# Design review: a helical minibinder for an MmcQ/YjbR family protein

The starting design was a 79-residue helical minibinder set against the strands and loops of an MmcQ/YjbR family DNA-binding protein from Xanthomonadales. All structures were computed, and each reported effect rests on a model's assessment of the interface rather than on a measurement.

Target sequence: MIRTHALSLDAVTEEPHHTYSSFRVRGKIFVTIPPEETHLHVFVGEEDREQALALYAAFVEKLFWGSKVLGLRVDLAKATPAVIKALVDKAYDTRVRKDAGPKRMRTPR

Starting binder sequence: NEVARLFERLMTNGDAQRTYAESAAREGSSSPRIRRLARRVLALLDSDDEDAFDEFFKTLADLIEAMMALKKKKKKKKQ

Binder helix 1 lay across the target's Tyr20, Pro34 and Pro35, with its Glu8 reaching the target's His41 and Arg73. From helix 2, binder Gln17 hydrogen-bonded to the target backbone at Phe64 and Gly66. The end of helix 3, the following loop and the start of helix 4 gathered around target Trp65, and helix 4 ran on toward target His17 and His18.

## Helix 1 and the body of helix 4

The paired Glu8Arg and Phe53Val substitutions were predicted to hurt binding. In helix 1, Glu8 had hydrogen-bonded to target Tyr20 and His41 and formed a salt bridge with target Arg73. Arginine lost these bonds and put a positive charge beside Arg73. In helix 4, valine kept most of Phe53's packing but no longer reached target Phe43. Charge repulsion was a plausible cause, though this mutant did not separate the substitutions. The starting design remained the current lead.

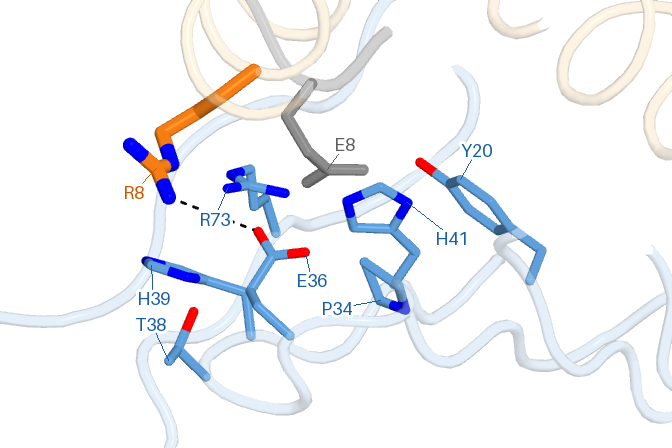
Glu8Arg near target Tyr20, His41 and Arg73, with the old side chain in gray, the new one in orange and target residues in blue. Only one of the repeated predictions is pictured each time, with dashes for its possible hydrogen bonds; the text goes by what most predictions agree on, which may be fewer bonds.

The mutant combining Phe57Tyr and Lys58Leu, both in helix 4, gained predicted affinity. Phe57 had packed against target His17 and Tyr20. Tyrosine instead lay against target Thr32, His41 and Phe43 and hydrogen-bonded to Thr32 and His41. Lys58 had only grazed the target, whereas leucine packed against target His17 and Ile29 and made a backbone hydrogen bond to His17. Binder Asp54 also traded its salt bridge with target Arg24 for a bond to the Ile29 backbone. Either substitution could have supplied the gain, and both entered the current lead.

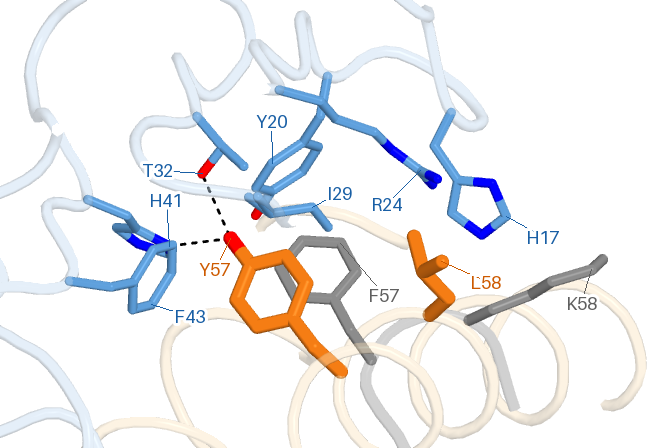
Phe57Tyr and Lys58Leu with target His17, Tyr20, Ile29, Thr32, His41 and Phe43.

With the current lead as the baseline, Phe53Ala raised predicted affinity. Alanine gave up the ring's contact with target Phe43 but still touched target Trp65 and Leu70. Binder Met11 and Tyr57 now packed against Leu70 too, and binder Asp51 gained a backbone hydrogen bond to target Lys28. Removing bulk may have let the neighbors settle closer. The substitution was carried forward.

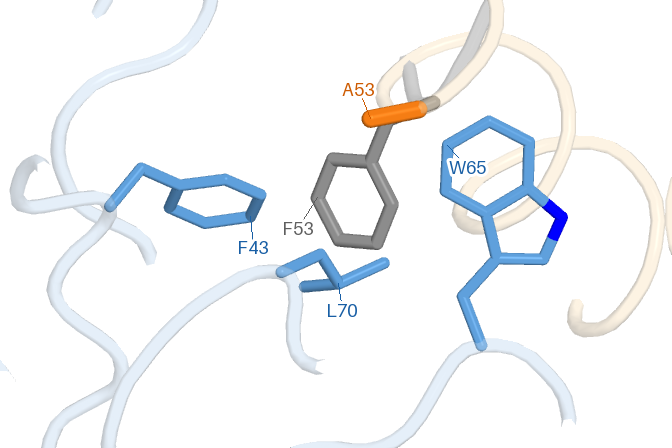
Phe53Ala beside target Phe43, Trp65 and Leu70.

## The histidine loop

For Glu65Phe, farther along binder helix 4, predicted binding moved in neither direction. Phenylalanine rested against target His18 as glutamate had, and the aromatic ring found no new partner. The current lead was kept.

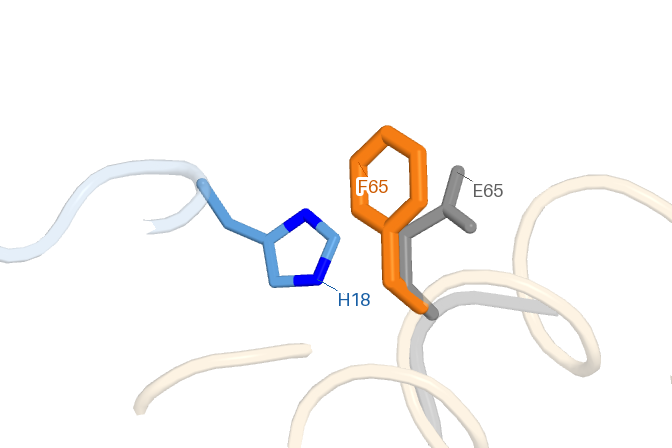
Glu65Phe next to target His18.

The Asp62Val substitution hurt predicted binding and was dropped. From helix 4, Asp62 had hydrogen-bonded to target His17 and His18, while valine could only pack against His18. Binder Glu65 picked up a hydrogen bond to His18, but this apparently did not replace what the carboxylate at position 62 had provided.

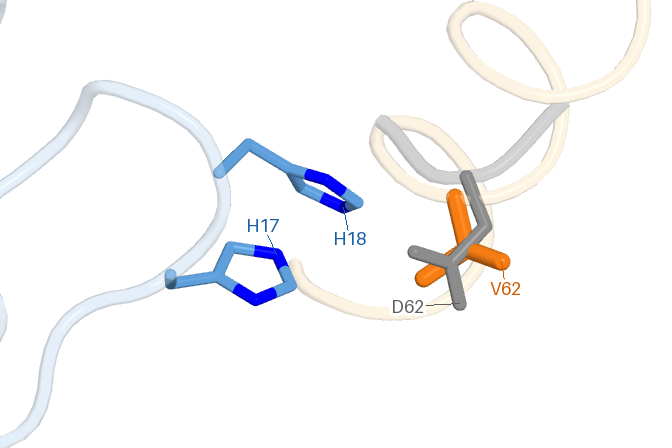
Asp62Val with target His17 and His18.

## Around the edges of the binding face

The mutant carrying Thr12Trp and Leu45Asn lost a great deal of predicted affinity. In helix 1, Thr12 had packed against target Glu61; tryptophan hydrogen-bonded to that residue and leaned on target Arg73. In helix 3, asparagine gave up Leu45's packing on target Trp65 and made a backbone hydrogen bond to target Lys68. Lost hydrophobic cover on Trp65 or crowding near Arg73 could each have been responsible. Neither substitution was kept.

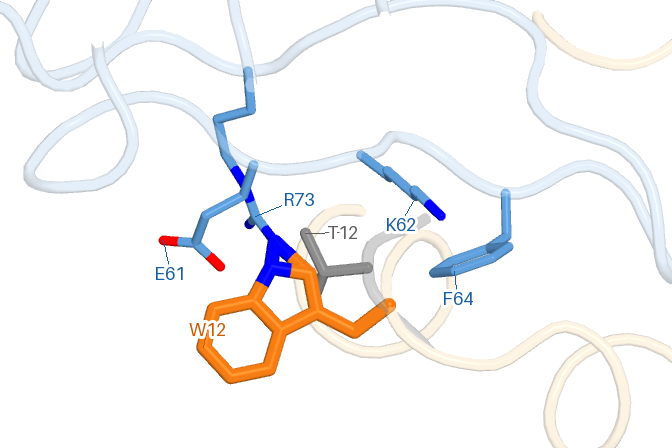
Thr12Trp with target Glu61, Lys62, Phe64 and Arg73.

Relative to the current lead, Leu58Tyr lowered predicted affinity and was set aside. Tyrosine still packed against target His17 and Ile29 and added a hydrogen bond to target Ser22, but the backbone bond to His17 disappeared. Binder Tyr57 also shifted its packing from target Leu70 to Ile29, suggesting that the larger ring disturbed the seating of helix 4.

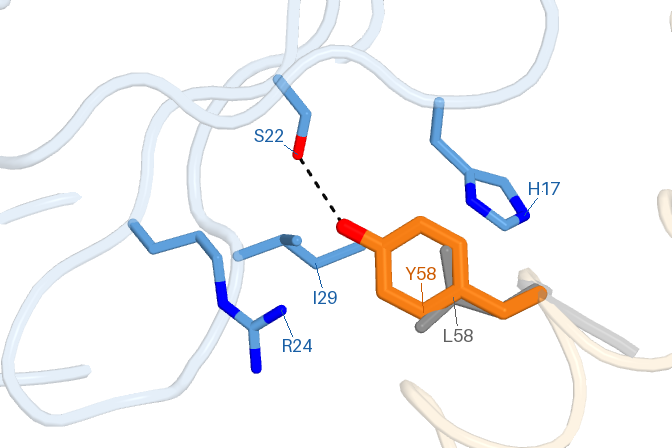
Leu58Tyr among target His17, Ser22, Arg24 and Ile29.

Asp49Glu, in the loop before helix 4, left predicted binding about where it was and was not adopted. Both acids only brushed target Trp65, so the extra length had little to act on. Nearby, binder Asp51 exchanged its backbone bond to target Lys28 for a salt bridge.

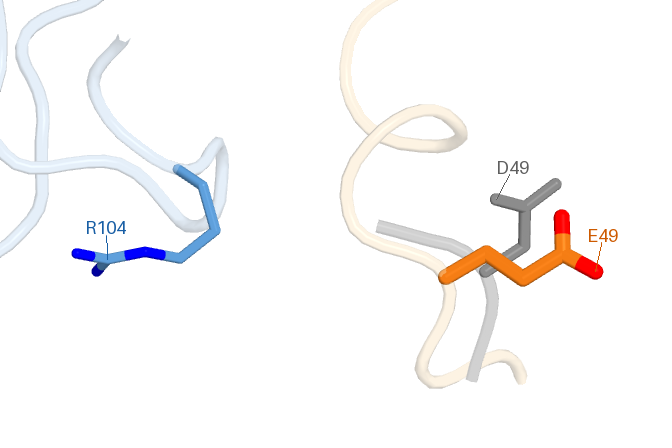
Asp49Glu shown with target Arg104.

The Glu8Asp substitution was predicted to weaken binding and was not retained. Aspartate preserved the salt bridge with target Arg73 and the hydrogen bond to target His41, but lost the bond to Tyr20 and the packing on Tyr20 and Pro34. Charge alone therefore seemed insufficient: glutamate's extra methylene probably let it span the site.

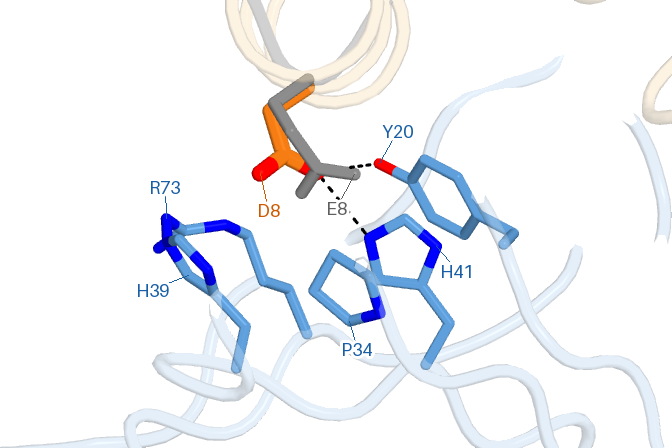
Glu8Asp with target Tyr20, Pro34, His41 and Arg73.

The Glu50Met mutant kept its predicted affinity. This binder loop position traded a salt bridge with Arg109, at the end of the target chain, for packing against target Trp65 and Lys68. The interactions may have been of similar worth, or both may have mattered little. The current lead stood.

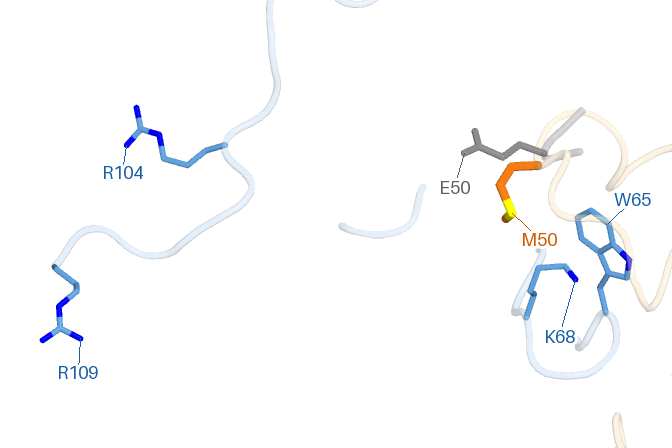
Glu50Met with target Trp65, Lys68, Arg104 and Arg109.

Against the current lead, Glu65Asp held predicted affinity at baseline and was not taken up. The shorter acid still packed against target His18, consistent with a tolerant position. Binder Asp51 lost its backbone bond to target Lys28 at no evident cost, so that bond was a weak explanation for other outcomes.

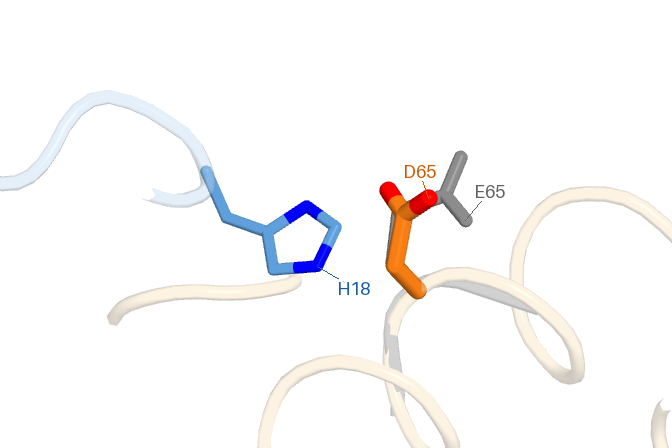
Glu65Asp next to target His18.

## The backbone beside target Trp65

With Gln17Arg, predicted binding fell sharply. Binder Gln17 had hydrogen-bonded to the backbone of both target Phe64 and Gly66. Arginine kept the Gly66 bond but merely packed against Phe64, and binder Thr12 lost contact with target Glu61. The long, charged side chain probably could not reproduce the amide's fit, and it was discarded.

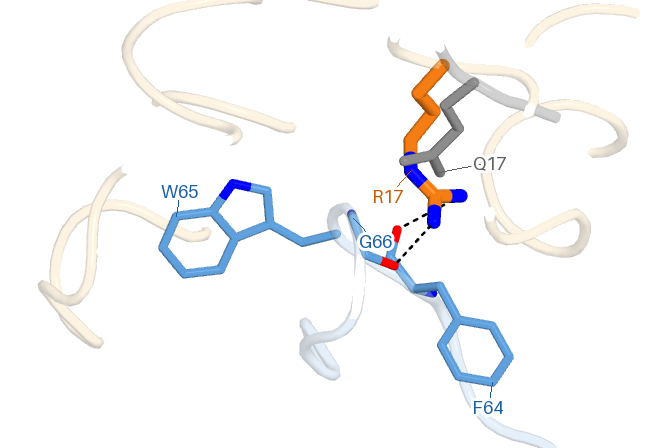
Gln17Arg beside target Phe64, Trp65 and Gly66.

The Gln17Glu substitution also hurt predicted binding severely and was discarded. Glutamate is close to glutamine in shape, yet it too retained only the Gly66 bond, and binder Glu8 lost its hydrogen bond to target Tyr20. Glutamine can both donate and accept hydrogen bonds, whereas arginine's side chain donates and glutamate's accepts. That dual ability was a likely reason it suited this stretch of backbone.

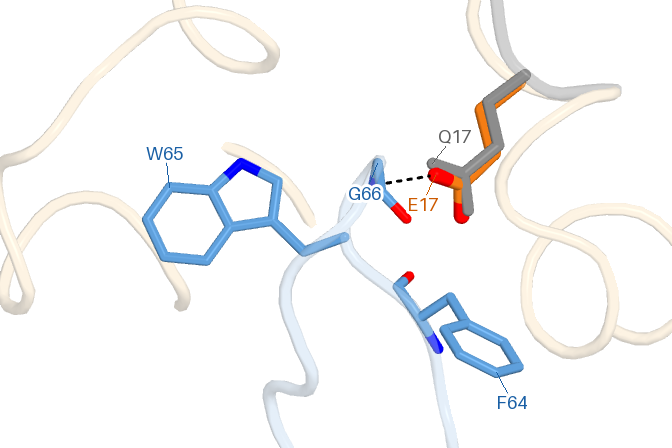
Gln17Glu beside target Phe64, Trp65 and Gly66.

## The binder's N-terminus and the Trp65 rim

The mutant with Asn1Thr and Asp49Leu lost predicted affinity. Asn1 had made only glancing contact with target Thr19 and Glu36, and threonine formed a backbone hydrogen bond to Glu36. Leucine at loop position 49 skimmed target Trp65, as aspartate had. These contacts did not explain the decline, and neither substitution was kept.

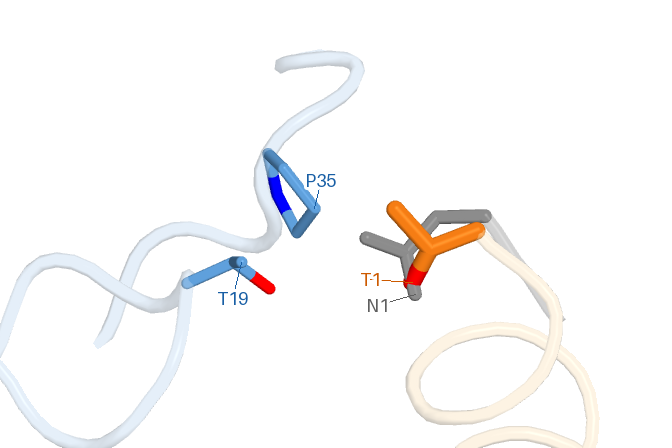
Asn1Thr near target Thr19 and Pro35.

Compared with the current lead, Leu44Phe together with Glu65Gln lowered predicted affinity, and the pair was dropped. Position 44 in helix 3 kept its backbone hydrogen bond to target Trp65, and glutamine still packed against target His18. However, binder Asp54 lost its packing and hydrogen bond with target Ile29. Since position 65 had tolerated other residues, the bulkier Phe44 was the likelier cause, although it was not tested alone.

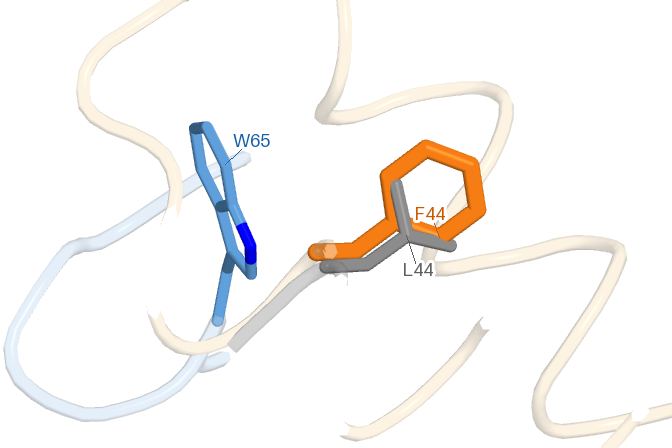
Leu44Phe beside target Trp65.

## Around target His41 and Tyr20

For Tyr57Arg, predicted binding went down. Arginine still packed against target Phe43 and Leu70, but lost tyrosine's hydrogen bonds to target Thr32 and His41 and brought a positive charge near target Arg95. Binder Met11 and Ala53 also came away from Leu70. The site appeared to prefer a neutral ring with a polar tip, and Tyr57 stayed.

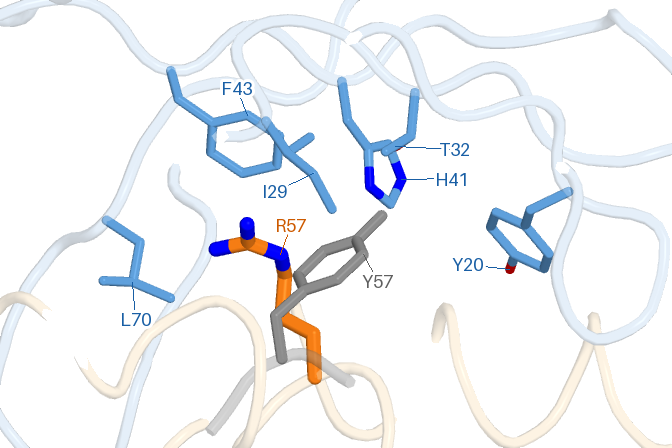
Tyr57Arg among target Thr32, His41, Phe43 and Leu70.

The Glu8Tyr substitution was unfavorable for predicted binding and was not kept. Tyrosine hydrogen-bonded to target Glu61 and packed against Arg73, but gave up the salt bridge and the bonds to target Tyr20 and His41. Binder Ala4 also lost contact with Tyr20. Like arginine and aspartate, it seemed unable to reproduce glutamate's combination of charge and reach.

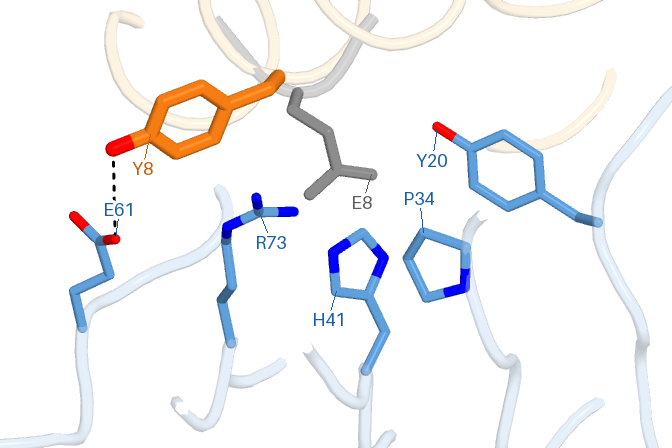
Glu8Tyr with target Tyr20, His41, Glu61 and Arg73.

The Phe7Tyr mutant gained predicted affinity and became the current lead. In helix 1, the new ring packed against target Tyr20 as the old one had, and no hydrogen bond to the target appeared. The hydroxyl may have suited a partly exposed position, but the contacts did not account for the gain.

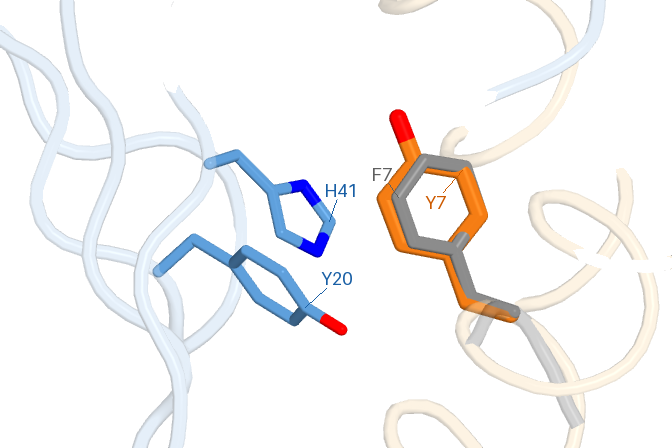
Phe7Tyr with target Tyr20 and His41.

## The resulting design

The best design carried Phe7Tyr, Phe53Ala, Phe57Tyr and Lys58Leu. It was predicted to bind far better than the starting design, and its interface was modelled with confidence.

Final binder sequence: NEVARLYERLMTNGDAQRTYAESAAREGSSSPRIRRLARRVLALLDSDDEDAADEFYLTLADLIEAMMALKKKKKKKKQ

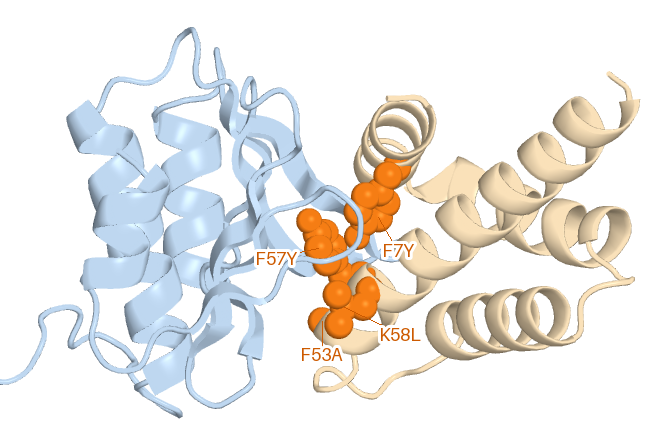
The final complex, with the target in pale blue, the binder in pale orange and the side chains that differ from the start as orange spheres.

## What the predictions favored for this target

The predictions favored well-fitted polar side chains at the core positions. Binder position 17 called for glutamine against the target backbone at Phe64 and Gly66, and either charged replacement was very costly. Position 8 called for glutamate to link target Tyr20, His41 and Arg73. Position 57 suited a tyrosine reaching target Thr32 and His41, and position 62 an aspartate facing target His17 and His18.

Around these, the models preferred tyrosine at binder position 7 against target Tyr20, a small residue at 53 near target Leu70, and leucine over tyrosine at 58 against target His17 and Ile29. Thr12, Leu44 and Leu45 were best left alone, though that evidence came from paired substitutions. Positions 50 and 65 accepted changes without predicted benefit, as did 49 when it stayed acidic. The things to avoid were positive charge near target Arg73 or Arg95, bulk that unsettled helix 4, and trading away the hydrogen bonds of positions 8, 17, 57 and 62 for new contacts nearby.